Student: The target is a hemerythrin domain-containing protein from Pseudomonadota.

Target sequence: MSQISQYMTQDHRACDERFASAEEAVSTQDWESAAVQFEGFQQAMERHLGMEEETLFPEFEQATGNTMGPTQMMRMEHEQMRDLIRQLAAALHAQDVDTYLGVSETLLIMMQQHNVKEEQILYPMTDQALGGTDVLDRMQQR

Starting minibinder: MSEEIEKSLELLRRLLLEALAFAKQDPNYEEYFEELLEFAEYAIEQLIKEEPENFEEIKEEYEAIVEEAEEVFEEDLEDEDEELN

Modelled complex:
Amino acid sequence: MSQISQYMTQDHRACDERFASAEEAVSTQDWESAAVQFEGFQQAMERHLGMEEETLFPEFEQATGNTMGPTQMMRMEHEQMRDLIRQLAAALHAQDVDTYLGVSETLLIMMQQHNVKEEQILYPMTDQALGGTDVLDRMQQR
Amino acid sequence: MSEEIEKSLELLRRLLLEALAFAKQDPNYEEYFEELLEFAEYAIEQLIKEEPENFEEIKEEYEAIVEEAEEVFEEDLEDEDEELN
Repeated sequence: MSQISQYMTQDHRACDERFASAEEAVSTQDWESAAVQFEGFQQAMERHLGMEEETLFPEFEQATGNTMGPTQMMRMEHEQMRDLIRQLAAALHAQDVDTYLGVSETLLIMMQQHNVKEEQILYPMTDQALGGTDVLDRMQQR
Repeated sequence: MSEEIEKSLELLRRLLLEALAFAKQDPNYEEYFEELLEFAEYAIEQLIKEEPENFEEIKEEYEAIVEEAEEVFEEDLEDEDEELN
């Protein structure tokens, strides 16, 4: 696993951990902690998606000439995840445990399926296409 | 062929079929289909580099994946133009 794959995969695990912390706080109805943990999850996700959308995907597209392939599919899935995150935020604000946990289950499945496609297919391709460039350094500066 | 390559091929198949399902309501559906096939070709070239000794087997699985995607694409067009001759 090269440096781009390793970094981005570890960032997936960090997002997973923050997601689980927010869900735990909601499940125990610790609303002060839930607000803090959800904000942390939301910020981690937006940083992760931003690295991909603003740097990784455009650089991959430029290096390979593929402009409507895998990165377009990933951007579409990002918008679906953002919609679910907005639904989580609304449920959190309403202190609606059942809705939060239901939407959280849907988001978990989507994240797992999305992340495995990146980790097993896209990130190795970015290692090959972008290895030796400054792309990783630029993503880490976000 | 290794388990990792087999897993990657299954994930590629799933990605292509999911992308077709999402794209079929888009007026650019035919353009997206062509781009998805180009992605699949790039992905297969990378998998072959990982296990060049299994080139024939990997290529055979790729061709099966593309054929399945083409069948789905053609069925989607036929459903809109329901024609019986």

Tutor: All the structures and binding outcomes here are computed by a model, and none is measured in an experiment.

Student: What happens with binder leucine 15 to phenylalanine and glutamate 38 to aspartate?

Tutor: Predicted affinity is essentially unchanged, so the starting sequence remains the working design. In the first helix, Leu15 lies against target Lys117, while the larger ring also reaches Pro70, Met73, Met74 and Ile121. Position 38 has no lasting contact either way. Touching more of the target brings no evident gain here.

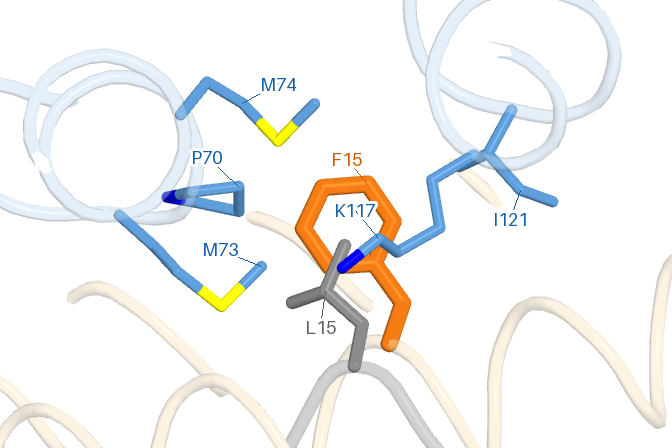
Leucine 15 to phenylalanine near target Pro70, Met73, Met74, Lys117 and Ile121, with the old side chain gray, the new one orange and target residues blue. The close-ups each come from a single predicted structure, whose polar contacts are dashed; some don't hold up in repeat predictions, and the text doesn't count them.

Student: How about leucine 11 to glutamate, glutamate 35 to alanine and glutamine 46 to asparagine?

Tutor: Predicted affinity decreases, and the model cannot place this variant reliably. In the working design, Leu11 rests on target Val116 and Gln120, Glu35 hydrogen-bonds to the backbone of target Met68, and Gln46 grazes Gln128. Charging a hydrophobic contact or removing that hydrogen bond could each be costly.

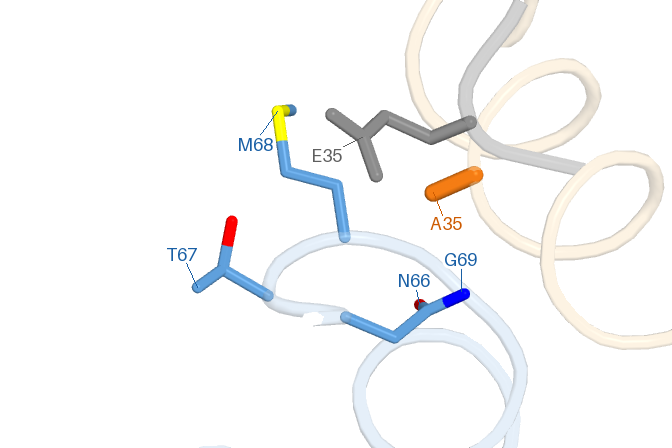
Glutamate 35 to alanine, overlaid on the earlier pose beside target Asn66, Thr67, Met68 and Gly69.

Student: And glutamine 46, glutamate 50 and leucine 84, each to asparagine?

Tutor: This variant is more likely to bind, by the model, and becomes the working design. In the second helix, Asn46 settles against target Gln128, while positions 50 and 84 stay off the target. Binder Tyr32 and Tyr42 also gain hydrogen bonds to the target backbone at Gly69 and Ala129, respectively. The binder may be seated better, though no single mutation can take the credit.

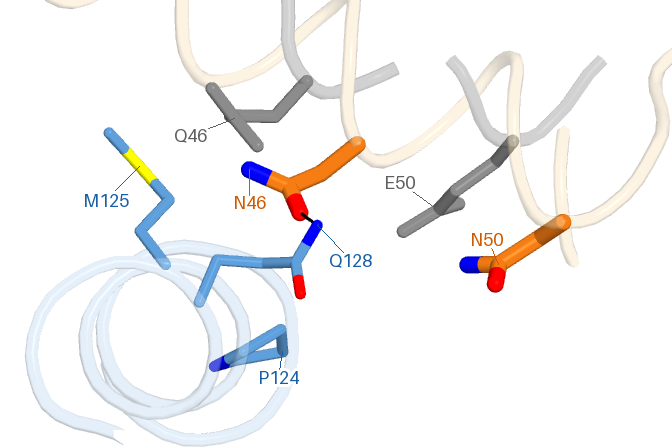
Glutamine 46 and glutamate 50 to asparagine, with target Pro124, Met125 and Gln128.

Student: What of leucine 15 to methionine with phenylalanine 39 to asparagine?

Tutor: The pair is predicted to destabilize the complex severely, leaving no trustworthy pose. By now Leu15 covers target Pro70, Lys117 and Ile121, and Phe39 sits among Phe60, Pro70, Ile121, Leu122 and Met125. Methionine stays hydrophobic, so the likelier cause is the small, polar asparagine in that oily patch.

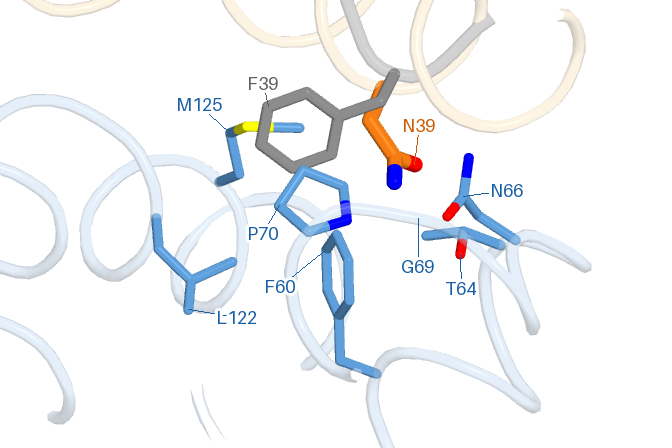
Phenylalanine 39 to asparagine, overlaid on the earlier pose among target Phe60, Pro70, Leu122 and Met125.

Student: Suppose we take leucine 11 to isoleucine, arginine 14 to tyrosine and glutamate 38 to lysine?

Tutor: Predicted affinity increases, and all three are carried forward. Ile11 keeps leucine's contacts with target Val116, Gln120 and Ile121 and adds Lys117. Arg14 skims target Lys117 and its neighbors, whereas Tyr14 has no stable contact, and position 38 still just brushes Asn66. Snugger packing or removing a positive charge near Lys117 might help, even though binder Glu35 loses hydrogen bonds to the target backbone.

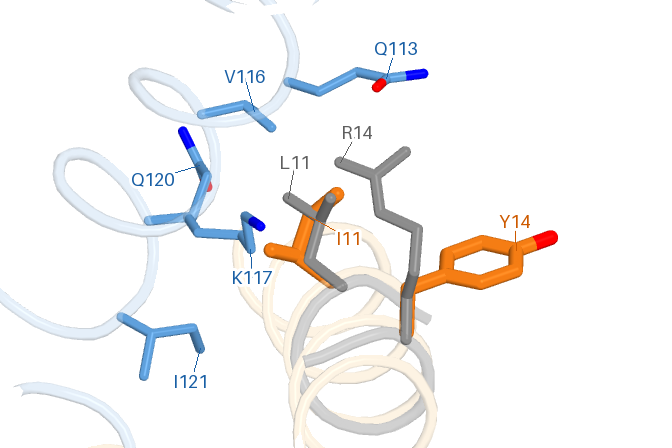
Leucine 11 to isoleucine and arginine 14 to tyrosine, with target Gln113, Val116, Lys117, Gln120 and Ile121.

Student: What do aspartate 26 to asparagine and lysine 38 to valine do?

Tutor: By the model, the variant is far less likely to bind, and its placement is uncertain. Asp26, in a binder loop, makes no regular target contact, and Lys38 only grazes target Asn66, so contacts don't explain this. Valine's poor fit to helices is one possibility.

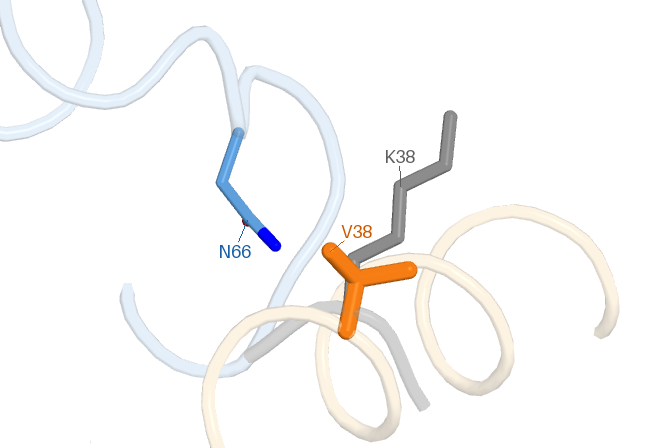
Lysine 38 to valine, overlaid on the earlier pose near target Asn66.

Student: And leucine 36 to histidine with tyrosine 42 to phenylalanine?

Tutor: Predicted affinity decreases sharply, and the binder adopts another pose. Leu36 rests on target Pro70, but His36 hydrogen-bonds to Gln113 instead. Tyr42 lies on target Met125 and Ala129, whereas Phe42 meets Asn66, Pro70 and Met125. A new hydrogen bond in a rearranged complex need not signal a better fit.

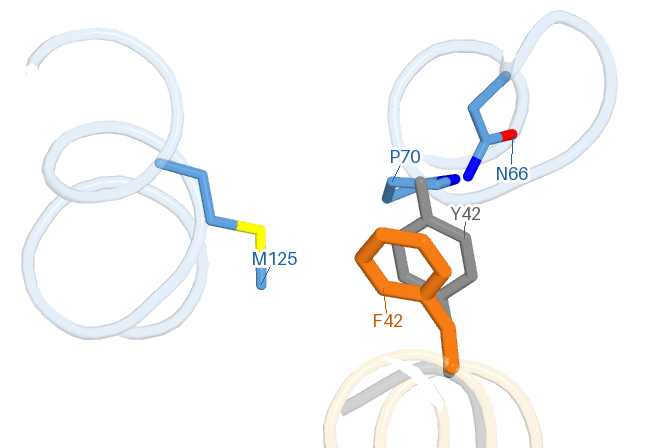
Tyrosine 42 to phenylalanine near target Asn66, Pro70 and Met125, with the old binder overlaid on the new pose.

Student: How do glutamate 18 to arginine, tyrosine 42 to asparagine and lysine 49 to isoleucine fare?

Tutor: They are predicted to destabilize the complex greatly. Glu18 forms a salt bridge with target Lys117 while sitting near the like-charged Glu77, and arginine simply swaps the attraction and the repulsion. Asn42 gives up the ring's packing on target Met125 and Ala129, along with its hydrogen bond, which may be the larger cost. Ile49 loses a faint contact with Gln128.

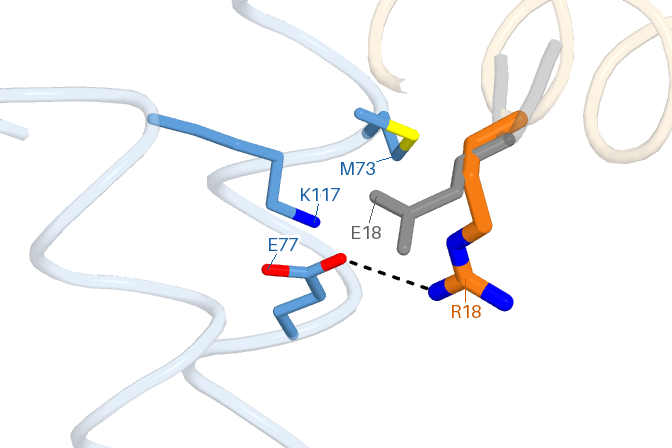
Glutamate 18 to arginine, with target Met73, Glu77 and Lys117.

Student: What about tyrosine 32 to methionine, glutamate 35 to leucine and alanine 43 to leucine?

Tutor: Predicted affinity decreases steeply, with no dependable pose. Tyr32 and Glu35 hold the target's loop, with hydrogen bonds at Gly69 and Asn66, and Ala43 lies against target Met125. The mutations strip polar groups from the loop contact and add bulk where there may be no room, and either could matter.

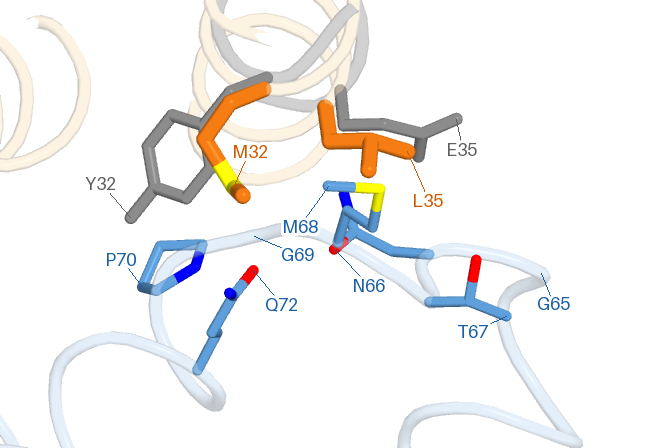
Tyrosine 32 to methionine and glutamate 35 to leucine, overlaid on the earlier pose along target Gly65 to Pro70 and Gln72.

Student: And alanine 19 to threonine with tyrosine 42 to phenylalanine?

Tutor: These are predicted to stabilize the complex, giving a new working design. Ala19 touches target Met73, while Thr19 meets Gly69 and Pro70. Phe42 loses the hydrogen bond to target Ala129 but keeps its packing and adds Phe60 and Thr64, a largely nonpolar setting that suits a plain ring. Since Phe42 is tolerated here, His36 becomes the main suspect for the earlier change of pose.

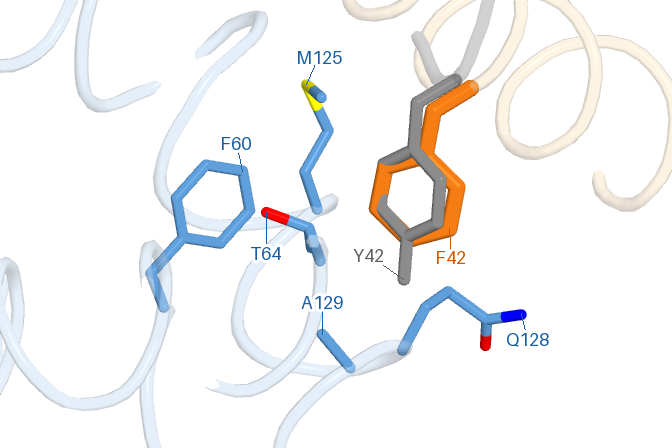
Tyrosine 42 to phenylalanine, with target Phe60, Thr64, Met125, Gln128 and Ala129.

Student: What comes of alanine 23 to asparagine and glutamate 35 to alanine?

Tutor: The model makes this variant less likely to bind. Ala35 keeps a backbone hydrogen bond to target Asn66 but loses glutamate's packing on Met68, which Asn23 only skims. Binder Thr19, Asn28 and Tyr32 also lose contacts in this region, suggesting a looser hold on the loop.

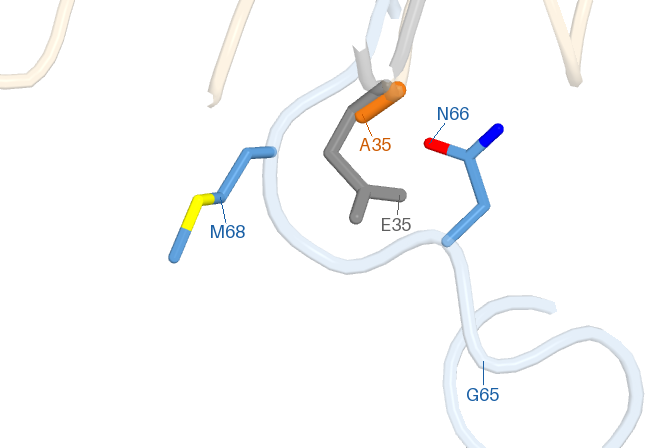
Glutamate 35 to alanine, with target Gly65, Asn66 and Met68.

Student: And leucine 15 and glutamate 35, both to alanine?

Tutor: A large decrease in predicted affinity comes with a changed pose. Ala15 retains target Lys117 but loses Pro70 and Ile121, and Ala35 leaves the loop for glancing contacts with Met73 and Met76. Shrinking a side chain on each helix probably leaves too little to hold the binder in place.

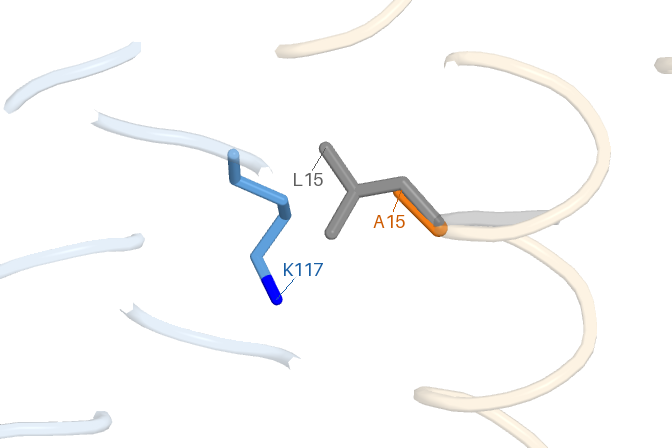
Leucine 15 to alanine near target Lys117, with the old binder overlaid on the new pose.

Student: How about tyrosine 32 to leucine, leucine 36 to serine and glutamate 61 to threonine?

Tutor: This variant is much less likely to bind, by the model. Leu32 keeps target Met68 but loses Gly69, Ser36 loses Pro70, and binder Asn28 and Glu31 come away from Met68. Position 61, in the third helix, is off the interface. Again the hold on the loop appears to suffer.

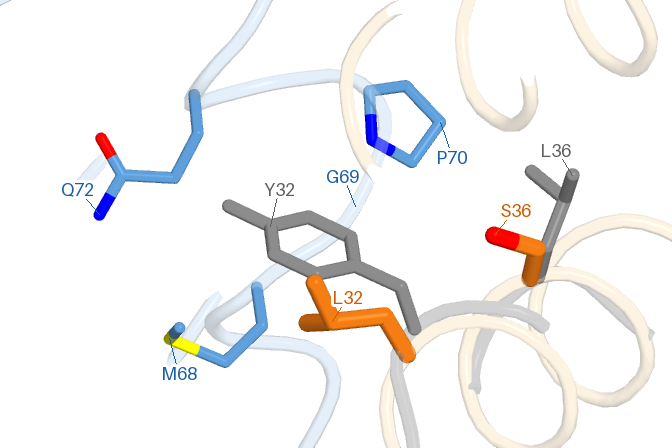
Tyrosine 32 to leucine and leucine 36 to serine, with target Met68, Gly69, Pro70 and Gln72.

Student: What does leucine 15 to phenylalanine do alongside phenylalanine 39 to isoleucine?

Tutor: The combination is predicted to destabilize the complex strongly. Phe15 keeps leucine's contacts and adds target Met73, but Ile39 holds only Pro70 and Met125, losing Phe60, Asn66, Ile121 and Leu122. Phe15 appeared harmless earlier, so I infer that position 39 needs the ring's reach as well as its hydrophobicity.

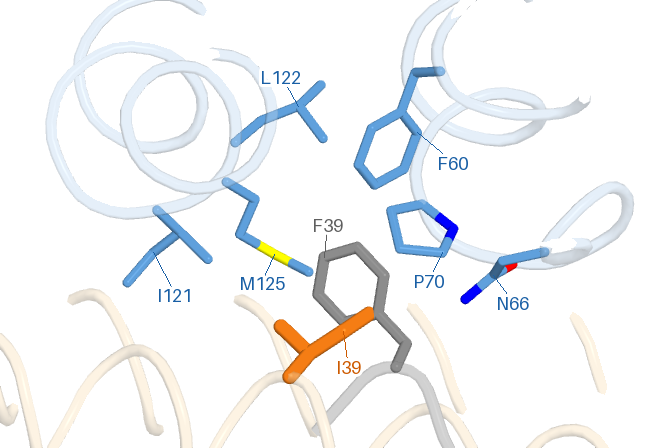
Phenylalanine 39 to isoleucine, with target Phe60, Asn66, Pro70, Ile121, Leu122 and Met125.

Student: And leucine 36 to serine with glutamate 75 to lysine?

Tutor: Predicted affinity increases, and the working design takes both. Ser36 only brushes target Gly69 and Pro70, where leucine sits against Pro70, and position 75 makes no lasting contact, so the contacts leave the gain unexplained. It does suggest that the earlier loss with Ser36 owes more to Leu32 or Thr61.

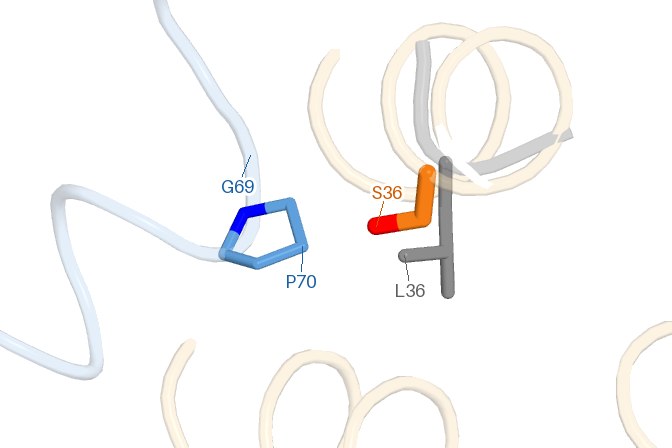
Leucine 36 to serine, with target Gly69 and Pro70.

Student: What about glutamate 10 to lysine, isoleucine 11 to glutamate and lysine 38 to glycine?

Tutor: Binding becomes far less likely, by the model. Glu11 keeps target Val116 and Gln120 but loses Lys117 and Ile121, plausibly because a carboxylate suits that nonpolar surface poorly. Position 10 stays off the target. Gly38 drops a light contact with Asn66 and may also weaken its own helix.

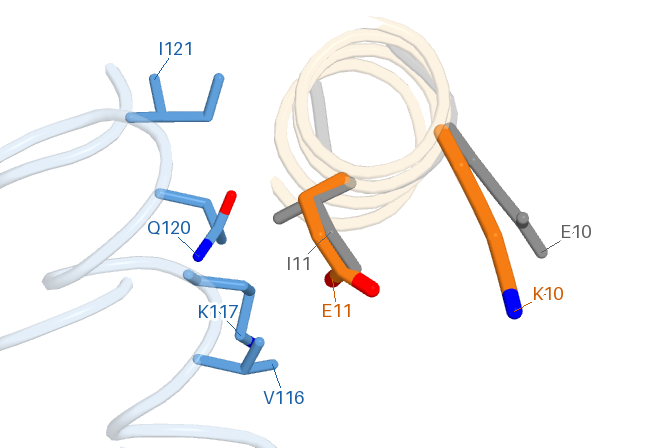
Isoleucine 11 to glutamate and glutamate 10 to lysine, with target Val116, Lys117, Gln120 and Ile121.

Student: And glutamate 35 to alanine, glutamate 74 to lysine and glutamate 80 to leucine?

Tutor: Here predicted affinity decreases greatly. Glu35 hydrogen-bonds to target Asn66 and lies against Met68, whereas Ala35 contacts Met73 instead. Neither position 74 nor 80 engages the target, which points toward the lost glutamate at 35, although it is never changed alone.

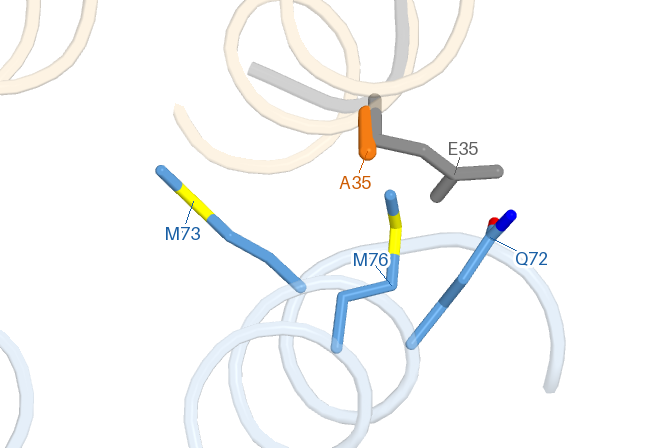
Glutamate 35 to alanine near target Gln72, Met73 and Met76, with the old binder overlaid on the new pose.

Student: How does isoleucine 11 to glutamate go with alanine 23 to asparagine?

Tutor: Together they are predicted to destabilize the complex substantially. Glu11 again loses target Lys117 and Ile121. Asn23 gains a hydrogen bond to the backbone of target Met68, but binder Asn28 and Tyr32 lose contacts around that loop. Both mutations appear in other weakened variants, so either may contribute.

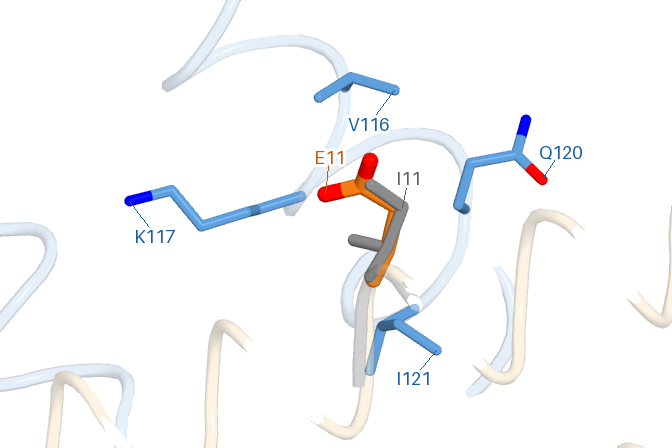
Isoleucine 11 to glutamate, with target Val116, Lys117, Gln120 and Ile121.

Student: Which design is best overall?

Tutor: The working design that gains Ser36 and Lys75. It also carries Ile11, Tyr14, Thr19, Lys38, Phe42, Asn46, Asn50 and Asn84. Its predicted affinity is far above the start's, and the model is confident of its interface.

Final sequence: MSEEIEKSLEILRYLLLETLAFAKQDPNYEEYFEESLKFAEFAIENLIKNEPENFEEIKEEYEAIVEEAEEVFEKDLEDEDEENN

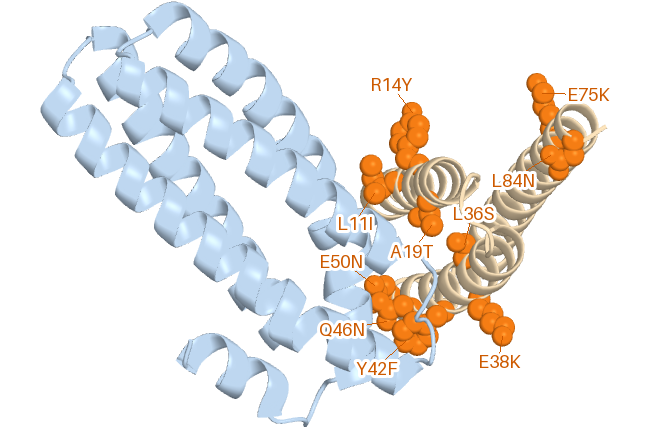
The final complex, with the target pale blue, the binder pale orange and side chains that differ from the start as orange spheres.

Student: So what does this target want from a binder?

Tutor: The predictions favor hydrophobic packing from two helices, together with a hold on the target's loop. On the second helix, they favor Phe39 against the patch around target Phe60, Pro70, Ile121, Leu122 and Met125, with an aromatic ring at 42 and a small Ala43 on Met125. On the first, they favor a branched hydrophobic residue at 11 on target Val116 and Ile121, a sizable one at 15 on Pro70 and Ile121, and Glu18 paired with Lys117. At the loop, they favor Tyr32 on target Met68 and Gly69, and Glu35 hydrogen-bonding to Asn66.

They disfavor variants with a charge at binder position 11, alanine at 15, asparagine at 23, histidine at 36, valine or glycine at 38, or the loss of Glu35 or the rings at 32, 39 and 42. Because these mutations always come in combinations, each preference remains an inference.